# Shaping a nanobody against leucine-rich repeat-containing protein 7

The starting design is a 120-residue nanobody modelled against leucine-rich repeat-containing protein 7. All structures and binding outcomes here are computed predictions, not measurements.

Target sequence: MTTKRKIIGRLVPCRCFRAEEEVISVLDYSHCSLQHVPKEVYSFERSLEELYLDANQIDELPKPLFGCQALRKLSVPDNDLSSLPTTIASLVNLRELDISKNGKHSTCECRA

Starting nanobody: QVQLQESGGGLVQAGGSLRLSCAASGSISSNNIMGWYRQAPGKQRELLASILSSDQIYYADSVKDRFTISRDNAKNTVYLQINSLKPEDTAVYYCNSILLDYRSPSRMYWGQGTQVTVSS

Structure prediction before any mutation:
């Protein structure tokens, strides 16, 4: 029983999410100018299966994220990650990981 | 495409030791995370230790004083030395590899597992 749901106003945190709908399996924060993984992600640690953080300015994946053990897909391309913690291996159900375009210095060094 | 094969499990007396091996075959990226996990019957699989290609290492608190992970890159093999074994360490032990890729999605592979049984 997974309900695919984006939180309305994920860029507008002042509004209460409908708490009665407790099963959120997909969260998409792509292109949200984030500097940090939103803390609300951790409220869904038992049910979250897919997390998209594409195209933000996130520079680290914090330890609470690795408690989201239902995660099958973690997408964090085009961010500012410089390293991954070894604890990412604790995501035992993870099948897809996208960290492309992070920490990239060899990317075309030099079109300048 | 990577295939992982664990070995070195078996029956051992409490207080004993085993050395588990995980041999990887196929195309391994130079940037990867290798991990050891276990799963007892009816329980969720748990991470025990992991090692990055840079040799940065993690241990779960439950095993950090008894287990040691190491790697032989020439053989594409990761080892788990498991010492001072207790009956509660009885489980299937699995190896996992995460092949990190900064140009496309990363890939993950699991071995088939090796049984460790600790008699009291």
């Amino acid at each position: 029983m997974t309900t695919k749901r984006k939180i309305i106003g994920r860029l507008v945190p002042c509004r209460c999410f409908r708490a009665e709908e407790e099963v959120i399996s997909v969260l998409d924060y792509s292109h949200c100018s984030l500097q940090h993984v939103p803390k609300e992600v951790y409220s869904f640690e038992r049910s979250l299966e897919e997390l998209y953080l594409d195209a933000n300015q996130i520079d680290e994946l914090p330890k609470p994220l690795f408690g989201c053990q239902a995660l099958r897909k973690l997408s964090v391309p085009d961010n500012d990650l410089s390293s991954l913690p070894t604890t990412i291996a604790s995501l035992v159900n993870l099948r897809e990981l996208d960290i492309s375009k992070n920490g990239k210095h060899s990317t075309c060094e030099c079109r300048a | 495409q990577v295939q992982l094969q664990e070995s070195g499990g078996g029956l051992v007396q409490a207080g004993g030791s085993l050395r588990l091996s995980c041999a990887a075959s196929g195309s391994i990226s130079s940037n990867n995370i290798m991990g050891w996990y276990r799963q007892a019957p009816g329980k969720q699989r748990e991470l025990l230790a992991s090692i990055l290609s840079s040799d940065q290492i993690y241990y779960a608190d439950s095993v950090k004083d008894r287990f040691t992970i190491s790697r032989d890159n020439a053989k594409n093999t990761v080892y788990l030395q498991i010492n001072s074994l207790k009956p509660e360490d009885t489980a299937v032990y699995y190896c996992n590899s995460i092949l990190l890729d900064y140009r496309s999605p990363s890939r993950m592979y699991w071995g088939q597992g090796t049984q460790v049984t600790v008699s009291s």

Numbering runs sequentially along each chain, and residues belong to the nanobody unless marked as the target's.

Framework residues Y37 and L47 rest on a short helix around target A89, while CDR2 meets target T86 and T87. CDR3 follows a target strand: S106 pairs backbones with target L97, and M108 lies across target L94 through L97.

## Variant 1

Does binding rise after Y58→G + R103→F? No, predicted binding stays about level, and neither substitution is kept.

Glycine gives up the CDR2 tyrosine's packing against target T87 and only grazes target T86. In CDR3, residue 103 brushes target S100 with either side chain. Neither position seems decisive, though opposing effects could cancel.

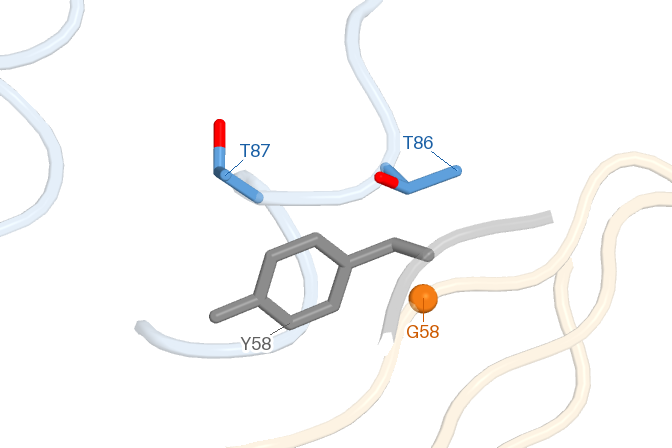
Y58→G is shown by target T86 and T87, with the old side chain gray, the new one orange and target residues blue. The close-ups each come from a single predicted structure, whose polar contacts are dashed; a bond that most other predictions lack is treated as absent in the text.

## Variant 2

Is S104→G + M108→F beneficial, detrimental or neutral? It is predicted to be beneficial, and this becomes the best design so far.

F108 covers target L94, R95 and L97, much as methionine did, while residue 104 stays marginal near target S100. A rigid, nonpolar ring may suit those leucines, and glycine may ease the CDR3 turn, but their contributions cannot be separated.

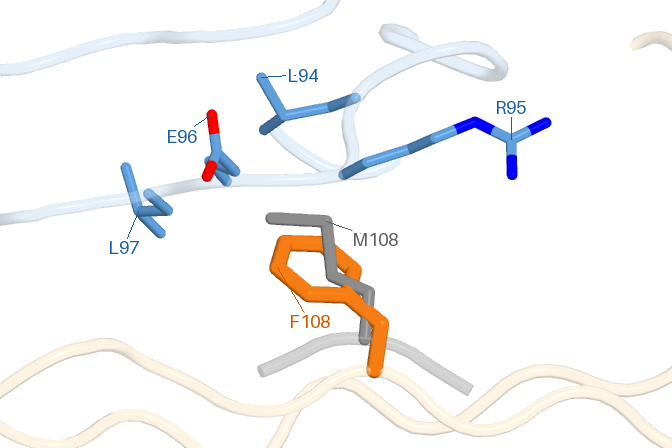
M108→F is shown with target L94, R95, E96 and L97.

## Variant 3

What does F108→Y do to complex formation? It is predicted to disfavor it strongly, so F108 stays.

Phenylalanine lies against target L94, R95 and L97, whereas the tyrosine variant cannot be placed reliably. The only addition is a hydroxyl, which suggests a site with little tolerance for a polar ring tip.

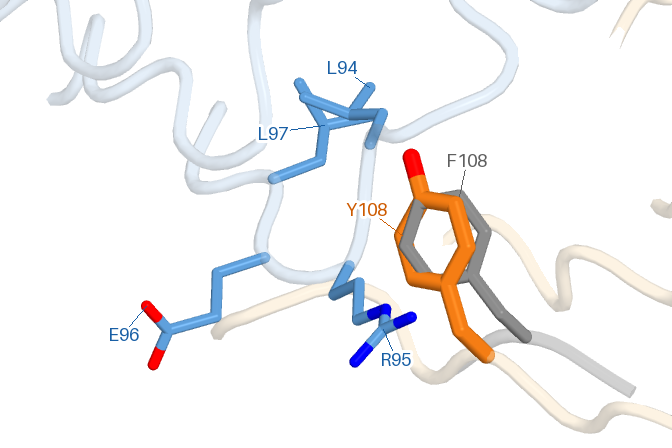
F108→Y is shown with target L94 through L97.

## Variant 4

Would I33→S + S50→A + Y58→F + F108→H bind more weakly or more strongly than the best design so far? Much more weakly, by prediction, and the set is dropped.

No dependable arrangement emerges. Beforehand, I33 in CDR1 skims the target helix, S50 hydrogen-bonds to the backbone of target T86, Y58 meets target T87, and F108 covers target L94 and L97. Losing the serine hydroxyl or making nonpolar positions polar could each matter.

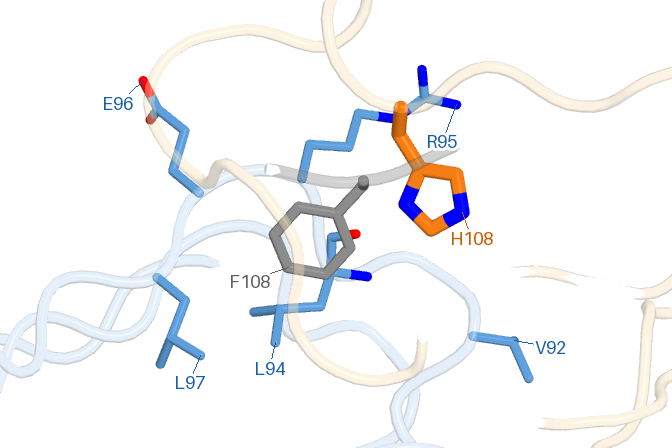
F108→H is shown by target V92 and L94 through L97, with the variant laid onto the earlier pose.

## Variant 5

Does binding improve with S106→V + F108→M? No, predicted binding falls sharply, and both are discarded.

S106 and F108 both engage target L97, but the variant has no trustworthy placement. Methionine was workable in the starting design, so branched valine may be crowding the backbone pairing, although it is not tested alone.

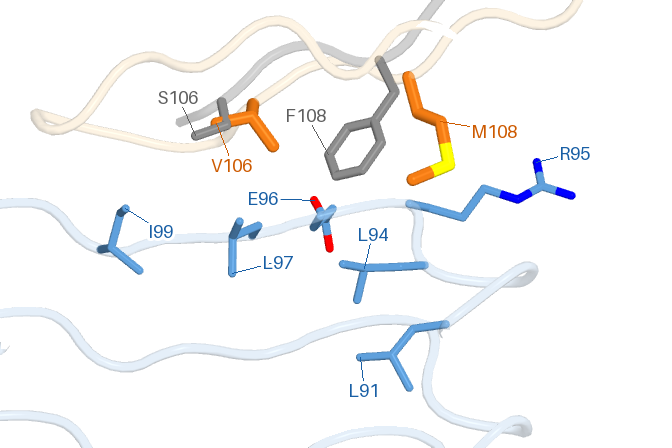
S106→V + F108→M is shown with target L91, L94 through L97, and I99.

## Variant 6

Which describes S106→A + F108→Q: beneficial, detrimental or neutral? Strongly detrimental in the prediction, so the pair is set aside.

The contacts around target L97 give way to an uncertain pose. Polar glutamine is plausibly a poor replacement for a ring lying on leucines, though alanine's share is not isolated.

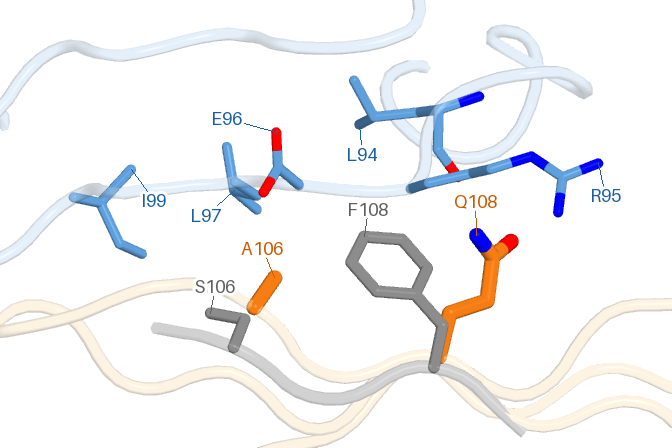
S106→A + F108→Q is shown by target L94 through L97 and I99, with the variant laid onto the earlier pose.

## Variant 7

How does Y58→Q affect complex formation? It is predicted to leave it essentially unaffected, and Y58 remains.

Glutamine leans on target T87 as tyrosine does. This contact apparently does not require an aromatic ring.

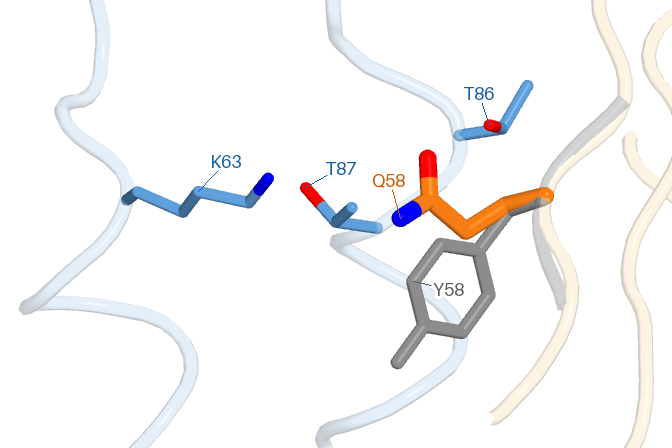
Y58→Q is shown with target K63, T86 and T87.

## Variant 8

Would S54→D weaken or strengthen binding? Stronger binding is predicted, and D54 is carried forward.

Neither serine nor aspartate at this CDR2 position keeps a consistent contact with the target at this stage. The substitution adds negative charge, but the contacts do not explain the gain.

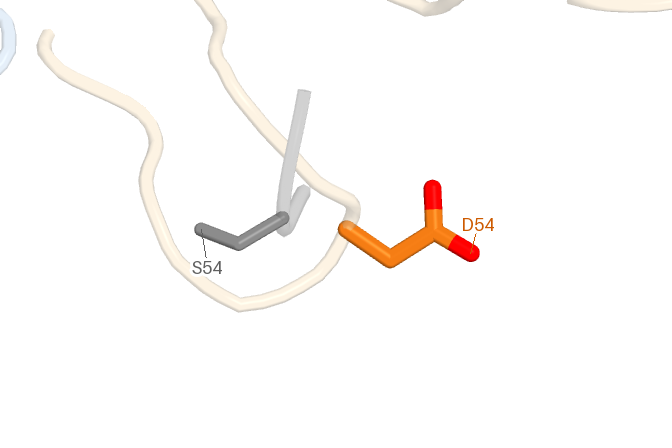
S54→D is shown with the old binder laid onto the new pose and no target residue near enough to draw.

## Variant 9

Does binding increase after S50→D + I51→M? No, it is predicted to fall, and neither is retained.

Serine's hydrogen bond to the backbone of target T86 is replaced by an aspartate bond to the same residue, with added packing against target A89. Residue 51 loses its faint contact with target T86. Partly burying a charge may cost more than these contacts return, but methionine could also contribute.

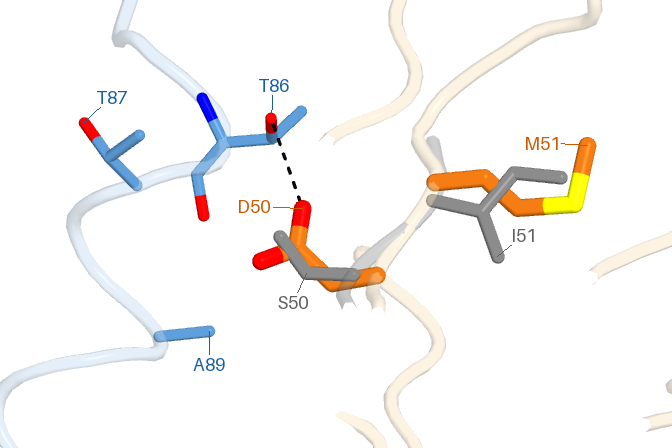
S50→D + I51→M is shown with target T86, T87 and A89.

## Variant 10

Is I33→T helpful, harmful or neutral? It is predicted to be very harmful, so I33 stays.

In the best design so far, isoleucine sits against target T86; with threonine, no convincing pose appears. Both side chains branch alike, so isoleucine's extra bulk or nonpolar character probably matters.

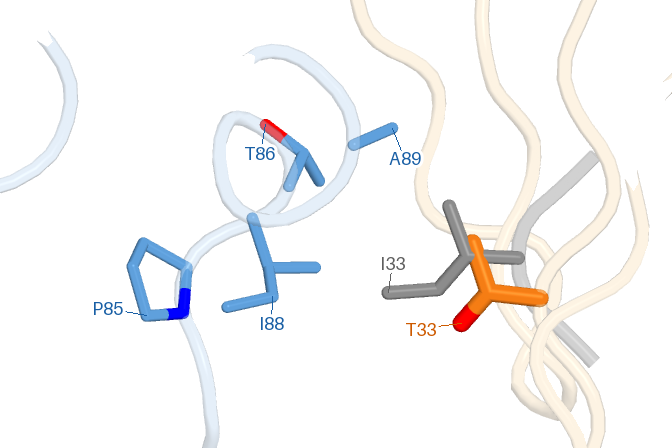
I33→T is shown with target P85, T86, I88 and A89.

## Variant 11

What happens to complex formation with I98→L? It is predicted to be disfavored, and I98 is retained.

This CDR3 side chain shifts its packing from target A89 on the helix to target L97 on the strand. As the residues are isomers, shape is the likely cause, with isoleucine's branching better suited to the helix.

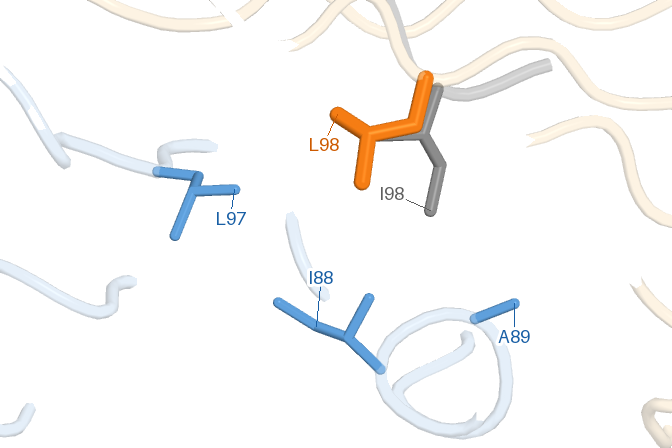
I98→L is shown with target I88, A89 and L97.

## Variant 12

Would the L52→S variant bind less tightly or more tightly? More tightly, by prediction, and it becomes the best design so far.

Both side chains only graze target T86, while elsewhere Y102 gains packing against target N102. A smaller CDR2 residue may let the nanobody settle differently, making the benefit indirect.

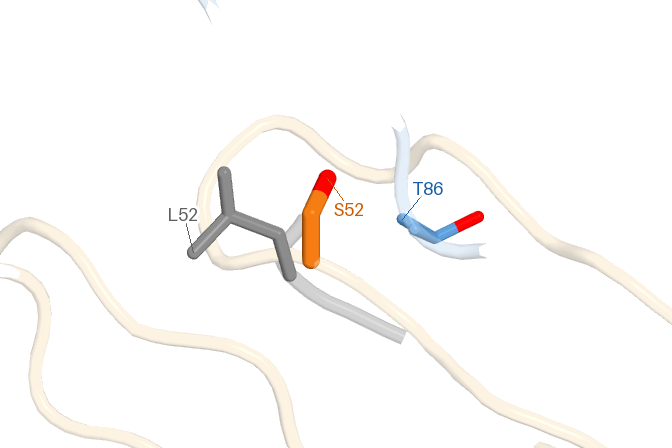
L52→S is shown beside target T86.

## Variant 13

With S52 in place, does binding rise after I33→T? No, predicted binding again drops steeply, and the substitution is rejected.

Threonine merely brushes target T86 and A89, where isoleucine rested against target T86. New packing between I98 and target I88 apparently cannot compensate, strengthening the case for nonpolar bulk at position 33.

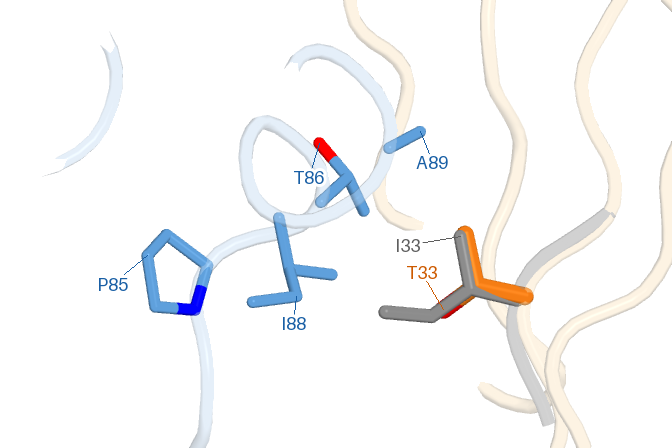
I33→T is shown among target P85, T86, I88 and A89.

## Variant 14

Does F108→K count as beneficial, detrimental or neutral? The prediction is detrimental, and F108 stays.

Lysine hydrogen-bonds to the backbones of target L91, V92 and L94, but gives up the ring's packing along target L94 through L97. Those bonds may explain why it fares less badly than tyrosine, yet broad nonpolar contact seems worth more.

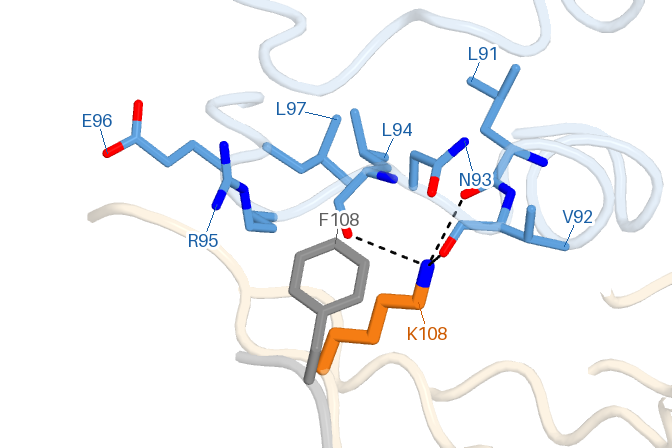
F108→K is shown with target L91 through L97.

## Variant 15

How does L100→I + Y102→P + P105→L + S106→A affect complex formation? It is predicted to favor it, and all four are carried forward.

I100 keeps contact with target I99 but loses target L84. P102 only skims target E109, surrendering tyrosine's packing and the backbone bond to target K101. L105 rests on target D98, where proline had grazed target L97, and A106 preserves the backbone pairing with target L97.

The pose also shifts, letting S30 and N31 in CDR1 hydrogen-bond to target R111 and C110, respectively. This hold on the target's tail may outweigh the losses, but no single substitution can be credited.

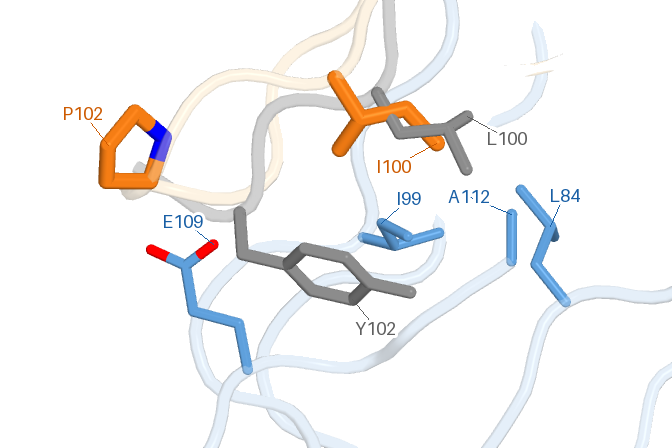
Y102→P + L100→I is shown by target L84, I99, E109 and A112, with the old binder laid onto the new pose.

## Variant 16

Would N31→I make binding weaker or stronger? Weaker binding is expected, so N31 remains.

Asparagine hydrogen-bonds to the backbones of target C110 and A112 and lies against target R111. Isoleucine, lacking the amide, holds no lasting contact, and S30, I33 and S52 also lose contacts with the tail. I33 and I100 gain packing against target L84, apparently too little to compensate.

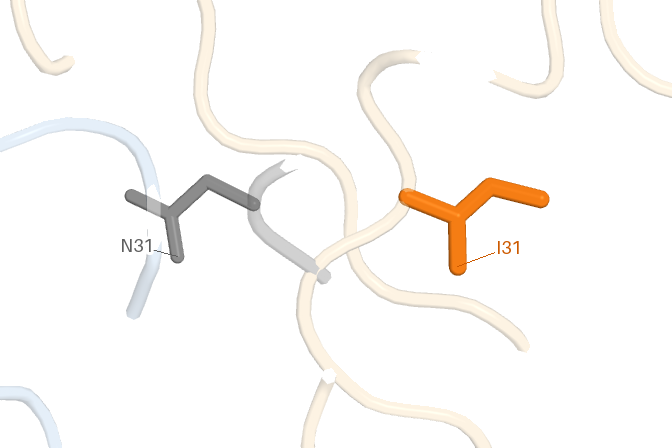
N31→I is shown with the old binder laid onto the new pose and no target residue near enough to draw.

## What the target wants

The overall best is variant 15, with a confidently modelled interface and far better predicted binding than the start. It carries L52→S + S54→D + L100→I + Y102→P + S104→G + P105→L + S106→A + M108→F.

Final nanobody: QVQLQESGGGLVQAGGSLRLSCAASGSISSNNIMGWYRQAPGKQRELLASISSDDQIYYADSVKDRFTISRDNAKNTVYLQINSLKPEDTAVYYCNSILIDPRGLARFYWGQGTQVTVSS

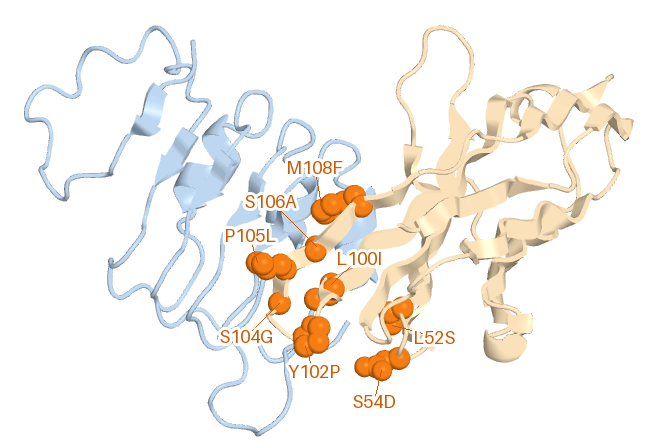
The final complex is shown with the target pale blue, the nanobody pale orange and side chains that differ from the start as orange spheres.

Along the target strand, the predictions favor phenylalanine at 108 and small residues at 104 and 106, whose backbones pair with target I99 and L97. Nonpolar I100 and L105 pack alongside.

Around the helix, they favor keeping isoleucine at 33 and 98 and serine at 50. Y37 and L47 supply packing but are never varied, while position 58 appears tolerant.

At the target's tail, they favor polar partners: N31 and S52 hydrogen-bond to its backbone, and D54 forms a salt bridge with target R111 in the final pose.

They argue against polar or charged residues at 108, threonine at 33, leucine at 98 and isoleucine at 31. Aspartate at 50 and valine at 106 are also suspect, though each appears only in combination.